# Fitting a nanobody to a Devosia monooxygenase

How do you grip a protein surface where small oily side chains lie among exposed backbone and polar groups? The target, an antibiotic biosynthesis monooxygenase from Devosia sp., poses this problem. A binder has to cover hydrophobic patches while offering hydrogen bonds to polar atoms it cuts off from water. Nothing here has been tested at the bench: structures and outcomes alike are computed.

The target: MSLEPVTIIARIAPKAGRTSQLREVLVAMVAPTNREAGCVVYNLHEHPGEDGPTYSFYEVWLSQAALDEHMKTAHVQGFIDRLEELVEGEIEIERIRLLNDN

The starting nanobody: EVQLVESGGGLVQTGDSLRLSCAASGSLSDFKLIAWFRQAPGKQRELVARVQRDGSTAYADFAKVRFTISRDTAKQTVYLQMSSLRPEDTAVYYCAVFHREPLYWGQGTQVTVSS

Numbering is sequential along each chain, with no antibody scheme. Residues belong to the nanobody unless labelled as the target's.

At the start, Leu33 in CDR1 and Phe98 in CDR3 share the target's Val40, while framework residues meet the target's Leu3, Ala37 and Leu62. Arg50 in CDR2 hydrogen-bonds to the backbone of the target's Asn34, Glu36 and Ala37, and Glu101 in CDR3 to the target's Thr7. Each design is built on, and compared with, the current lead, initially this sequence.

## Gln32, Glu52, Ile58 and Asp99

With glutamine in place of Lys32, glutamate in place of Gln52, isoleucine in place of Ala58 and aspartate in place of His99, the design ranks worse. It has no reliable docking geometry. Of the replaced residues, only Ala58 has a firm contact, against the target's Ala37, where isoleucine may be too bulky.

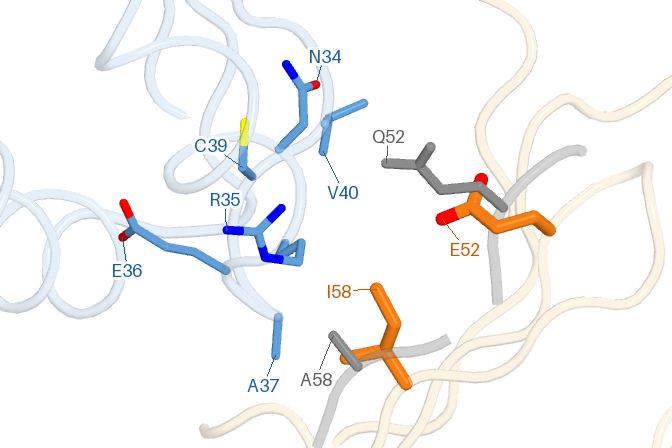
Ile58 and Glu52 near the target's Asn34 to Ala37, Cys39 and Val40, with old side chains gray, new ones orange and target residues blue. Only one of the repeated predictions is pictured each time, with dashes for its possible hydrogen bonds; the description keeps to bonds found in a majority of the models.

## Phe59 and Val102

Putting phenylalanine in place of Tyr59 and valine in place of Pro102 raises predicted affinity. Position 59, in CDR2, still only grazes the target's Ala37, and position 102 trades a brush with the target's Glu4 for one with its Pro5. Glu101 gains a hydrogen bond to the target's Tyr58, perhaps because removing proline lets CDR3 adjust. This becomes the current lead.

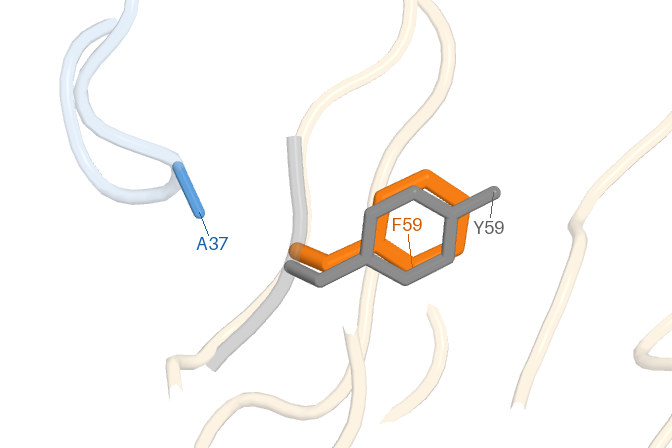
The Tyr59-to-phenylalanine substitution beside the target's Ala37.

## Phe33, Tyr50, His59 and Gln100

Phenylalanine in place of Leu33, tyrosine in place of Arg50, histidine in place of Phe59 and glutamine in place of Arg100 are predicted to be very damaging. No dependable complex emerges. In the lead, Leu33 fits against the target's Val40 and Leu62 while Arg50 bonds to backbone; rigid rings may suit neither job.

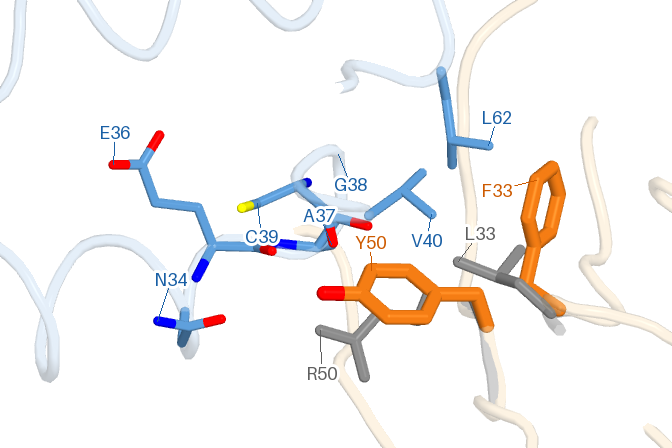
Tyr50 and Phe33, overlaid on the earlier pose, near the target's Asn34, Glu36 to Val40 and Leu62.

## Glu52 and Val58

Predicted affinity falls with glutamate in place of Gln52 and valine in place of Ala58. Valine still meets the target's Ala37, and position 52 remains marginal. Small gains appear elsewhere, but Glu101 loses its hydrogen bonds to the target's Thr7 and Leu98 backbone, suggesting that a CDR2 change can unsettle CDR3.

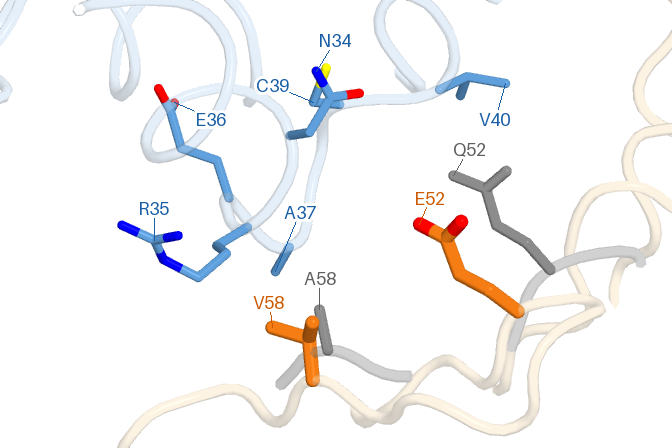
Val58 and Glu52 near the target's Asn34 to Ala37, Cys39 and Val40.

## Leu59, Tyr100 and Arg102

Leucine in place of Phe59, tyrosine in place of Arg100 and arginine in place of Val102 are predicted to be advantageous. Tyr100 gives up arginine's backbone hydrogen bond but lies against the target's Leu98, Asn100 and Asn102. Arg102 forms a salt bridge with the target's Asp101, while Leu59 stays peripheral.

A broad ring and a complementary charge plausibly suit the target's tail, though their contributions cannot be separated. Gln52 also gains a hydrogen bond to the target's Cys39 backbone. All three substitutions pass into the current lead.

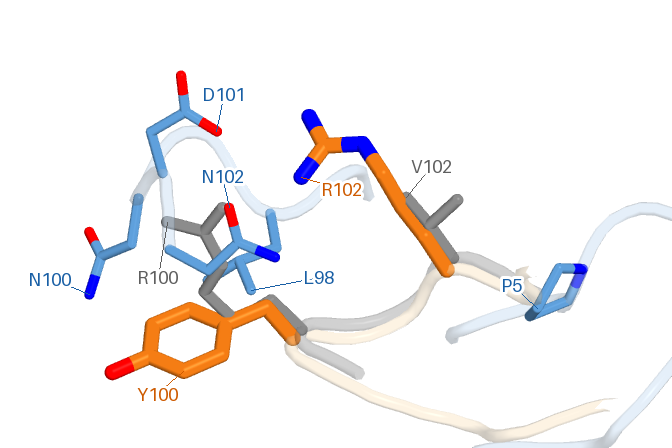
Tyr100 and Arg102 with the target's Pro5, Leu98 and Asn100 to Asn102.

## Ile57, Tyr59, Arg100 and Pro102

The design with isoleucine in place of Thr57, tyrosine in place of Leu59, arginine in place of Tyr100 and proline in place of Arg102 ranks far worse. The salt bridge disappears, and Arg100 only skims the tail that tyrosine covers. Positions 57 and 59 make little or no contact, so the CDR3 losses are the likelier cause.

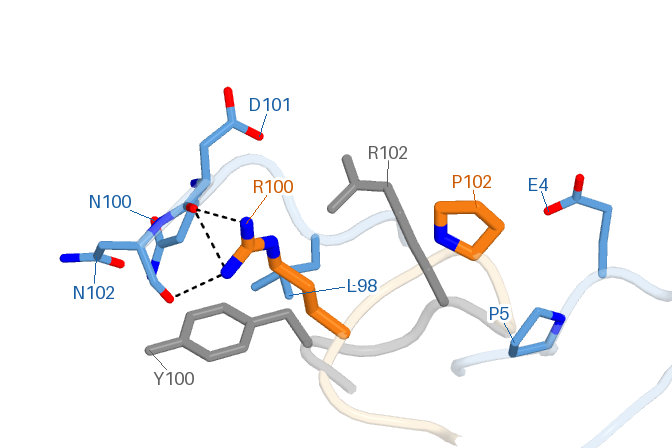
Arg100 and Pro102 near the target's Glu4, Pro5, Leu98 and Asn100 to Asp101 and Asn102.

## Asp56, Tyr59 and Leu98

Aspartate in place of Ser56, tyrosine in place of Leu59 and leucine in place of Phe98 lower predicted affinity. Phenylalanine spans the target's Pro5, Val40 and Val60; leucine keeps only the Val40 contact, although Glu101 now reaches the target's Val60. Gln52 loses its backbone bond, and Asp56 has no stable partner. Which substitution is responsible remains unclear.

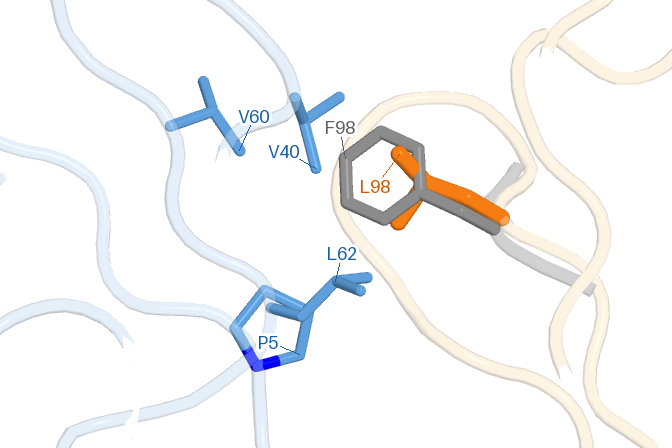
The Phe98-to-leucine substitution among the target's Pro5, Val40, Val60 and Leu62.

## Leu50, Gly58, Val59 and Ser101

Predicted affinity drops sharply with leucine in place of Arg50, glycine in place of Ala58, valine in place of Leu59 and serine in place of Glu101. The placement becomes uncertain. Leucine's side chain cannot donate hydrogen bonds, and serine is probably too short to link the target's Thr7 and Tyr58 as glutamate does.

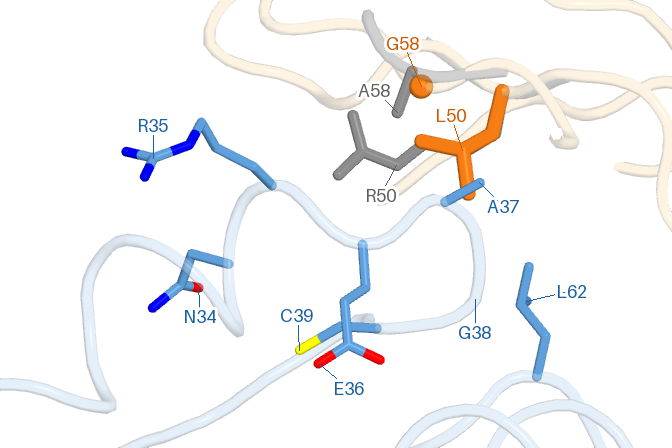
Leu50 and Gly58, overlaid on the earlier pose, beside the target's Asn34 to Cys39 and Leu62.

## Ser50, Phe100, Ile103 and Asn104

Serine in place of Arg50, phenylalanine in place of Tyr100, isoleucine in place of Leu103 and asparagine in place of Tyr104 rank much worse. Serine keeps the bond to the target's Ala37 backbone but misses its Asn34 and Glu36. Phe100 retains only the target's Asn102. Ile103 still meets the target's Pro5 and position 104 stays uninvolved, pointing toward the losses at 50 and 100.

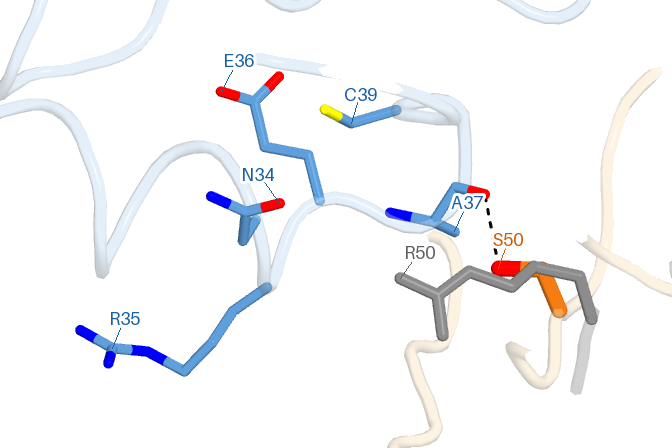
The Arg50-to-serine substitution near the target's Asn34 to Ala37 and Cys39.

## Phe52 and Tyr59

Phenylalanine in place of Gln52 and tyrosine in place of Leu59 bring a large fall in predicted affinity. The nanobody shifts, with Phe52 lying against the target's Arg35 and no longer bonding to its Cys39. Despite some new contacts, Lys32 and Leu33 leave the target's Val40, and Leu33 also leaves its Leu62. Losing that hydrophobic cover probably matters.

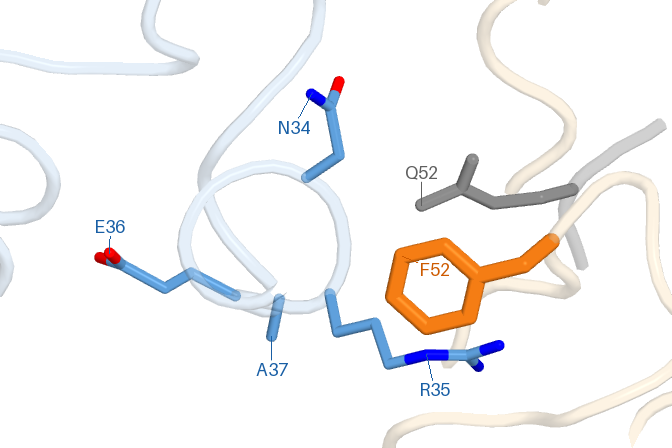
The Gln52-to-phenylalanine substitution near the target's Asn34 to Ala37, with the old binder overlaid on the new pose.

## Phe29, Phe52 and Leu98

Phenylalanine in place of both Ser29 and Gln52, with leucine in place of Phe98, is predicted to be tolerated, ranking about level. Here Phe52 joins Leu98 on the target's Val40, perhaps offsetting Leu33's loss of that contact and the smaller side chain at 98. Position 29 stays out of the interface. The current lead is unchanged.

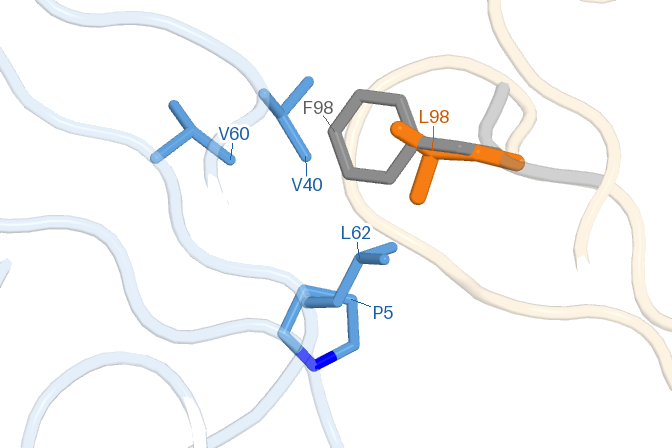
Leucine replacing Phe98 near the target's Pro5, Val40, Val60 and Leu62.

## Tyr33, Met59 and Gly102

With tyrosine in place of Leu33, methionine in place of Leu59 and glycine in place of Arg102, the design ranks far worse. Its binding mode is unresolved. Glycine cannot form the salt bridge, and tyrosine may crowd the space leucine occupies against the target's Val40 and Leu62.

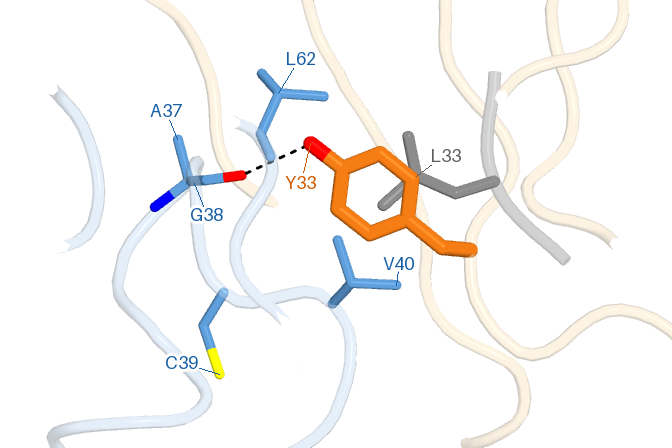
The Leu33-to-tyrosine substitution near the target's Ala37 to Val40 and Leu62.

## Leu99, Phe101 and Leu102

Leucine in place of both His99 and Arg102, plus phenylalanine in place of Glu101, is predicted to be damaging. Phe101 rests against the target's Val60 and Leu98 but cannot hydrogen-bond to its Thr7 or Tyr58. The salt bridge goes too, and Leu99 finds no partner. Oily contact apparently does not repay these polar losses.

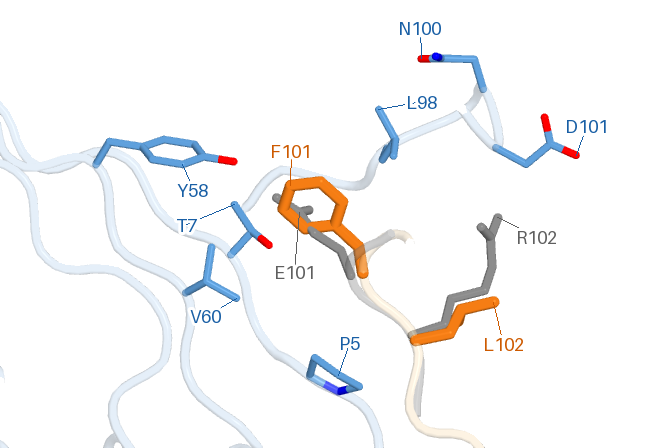
Phe101 and Leu102 among the target's Pro5, Thr7, Tyr58, Val60, Leu98, Asn100 and Asp101.

## Leu32, Ser50, Met59 and Thr100

Predicted affinity falls for leucine in place of Lys32, serine in place of Arg50, methionine in place of Leu59 and threonine in place of Tyr100. Positions 32 and 59 behave much as before. Ser50 keeps only the bond to the target's Ala37, and Thr100 scarcely reaches the tail. Both shorter side chains seem to leave surface uncovered.

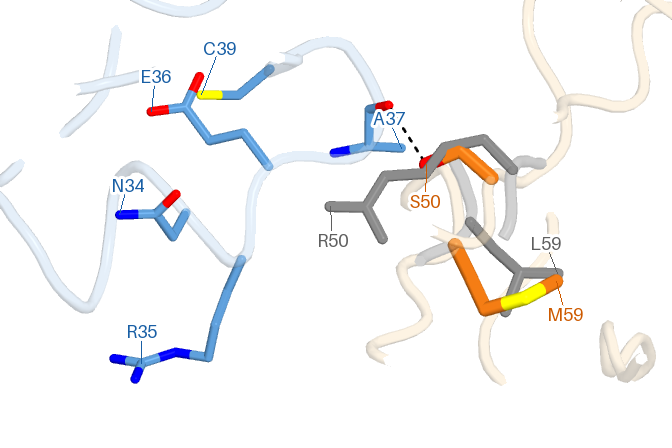
Ser50 and Met59 near the target's Asn34 to Ala37 and Cys39.

## Pro58, Phe100, Gln102 and Tyr103

Proline in place of Ala58, phenylalanine in place of Tyr100, glutamine in place of Arg102 and tyrosine in place of Leu103 rank much worse. Without a trustworthy complex, explanations are tentative: glutamine lacks the charge for the target's Asp101, tyrosine may crowd its Pro5, and proline could distort CDR2.

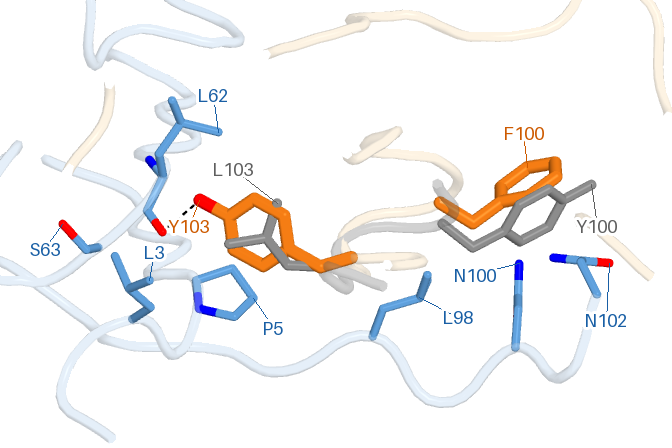
Tyr103 and Phe100 near the target's Leu3, Pro5, Leu62, Ser63, Leu98, Asn100 and Asn102.

## Lys50, Arg100 and Leu101

Lysine in place of Arg50, arginine in place of Tyr100 and leucine in place of Glu101 cut predicted affinity steeply. No clear orientation is found. Lysine preserves charge but lacks arginine's broad hydrogen-bonding head, while leucine offers the target's Thr7 and Tyr58 no acceptor.

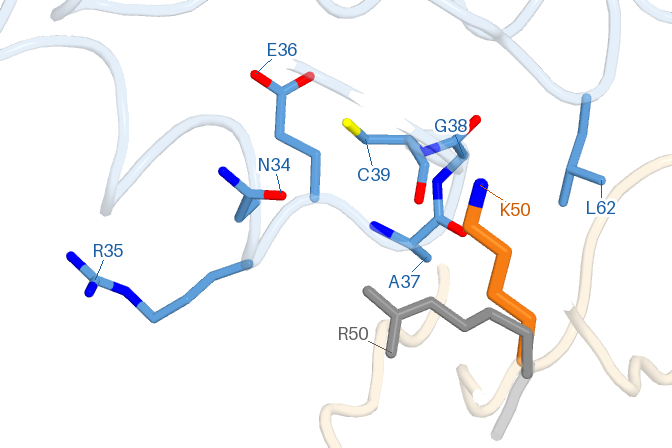
Lys50, overlaid on the earlier pose, beside the target's Asn34 to Cys39 and Leu62.

## Val58, Met98, Phe101 and Ser104

Valine in place of Ala58, methionine in place of Phe98, phenylalanine in place of Glu101 and serine in place of Tyr104 are predicted to be severely damaging. The docking is again unreliable. Removing Glu101's hydrogen bonds while enlarging the residue facing the target's Ala37 may disturb both sides of the interface.

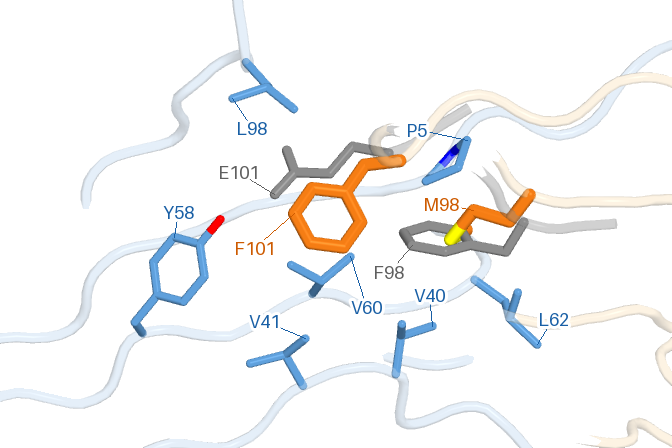
Phe101 and Met98 near the target's Pro5, Val40, Val41, Tyr58, Val60, Leu62 and Leu98.

## Glu33, Pro50 and Trp100

Glutamate in place of Leu33, proline in place of Arg50 and tryptophan in place of Tyr100 rank far worse, with no settled placement. Glutamate would bring charge against the target's oily Val40 and Leu62, and proline cannot donate hydrogen bonds. Tryptophan's own effect is impossible to judge in this company.

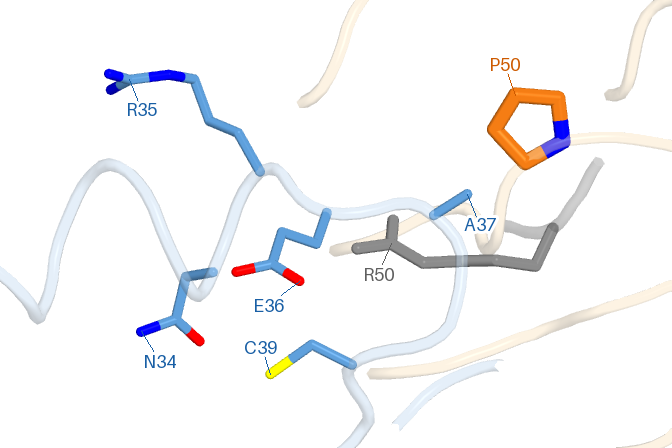
The Arg50-to-proline substitution near the target's Asn34 to Ala37 and Cys39.

## Met34, Phe52, Asp56 and Leu98

With methionine in place of Ile34, phenylalanine in place of Gln52, aspartate in place of Ser56 and leucine in place of Phe98, predicted affinity rises. Phe52 exchanges glutamine's backbone bond for contact with the target's Val40, which Leu98 also covers and Leu33 this time retains. Glu101 reaches the target's Val60, while Arg50 keeps only its bond to the target's Ala37.

Neither Met34 nor Asp56 steadily touches the target, so contacts do not fully explain the advantage over the earlier Phe52 and Leu98 combination. All four substitutions are kept.

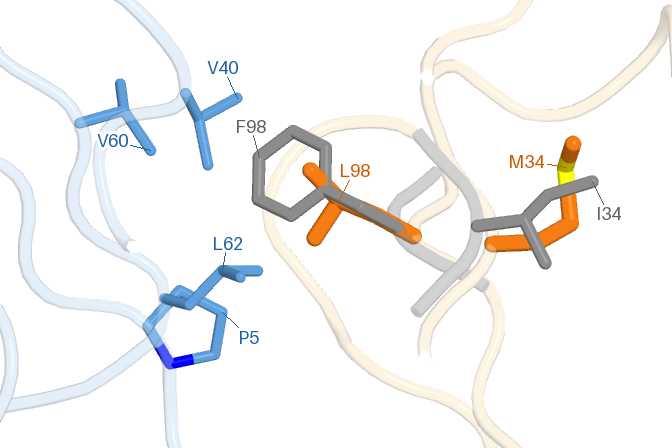
Leu98 and Met34 with the target's Pro5, Val40, Val60 and Leu62.

## The resulting nanobody

That last design is the best overall. It ranks far better than the start, with moderate confidence in its predicted interface, and carries Met34, Phe52, Asp56, Leu59, Leu98, Tyr100 and Arg102.

Its sequence: EVQLVESGGGLVQTGDSLRLSCAASGSLSDFKLMAWFRQAPGKQRELVARVFRDGDTALADFAKVRFTISRDTAKQTVYLQMSSLRPEDTAVYYCAVLHYERLYWGQGTQVTVSS

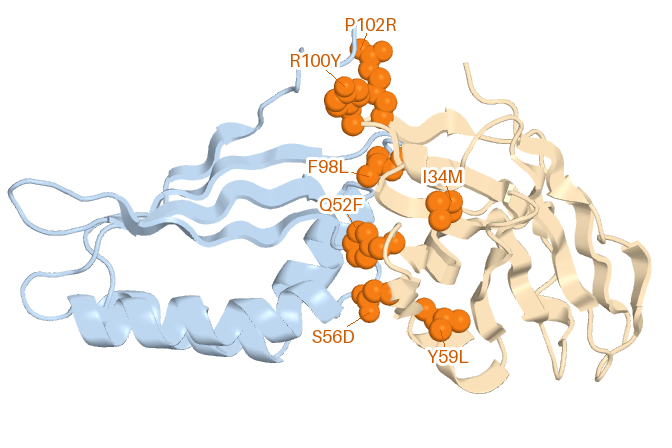
The final complex, target pale blue and nanobody pale orange, with side chains that differ from the start as orange spheres.

## What this target wants

The predictions favor hydrophobic cover around the target's Val40, supplied by Leu33, Phe52, Leu98 and Lys32, presumably through its aliphatic stem. Phe52 and Leu98 depend on context, appearing in both better and worse designs. Leu33 and Leu47 cover the target's Leu62, and Leu103 meets its Pro5.

They also favor well-placed polar groups: Arg50 at the target's Ala37 backbone, and Glu101 between its Thr7 and Tyr58. Along the target's tail, Tyr100 is preferred, with arginine at 102, although that salt bridge is not among the final model's steady contacts.

The predictions disfavor rings or charge at 33, replacing the compact Ala58, returning tyrosine to 59, and giving up Arg50 or Glu101. Every design making such a change ranks worse, but always alongside other substitutions, so these are patterns and no single residue's effect is isolated.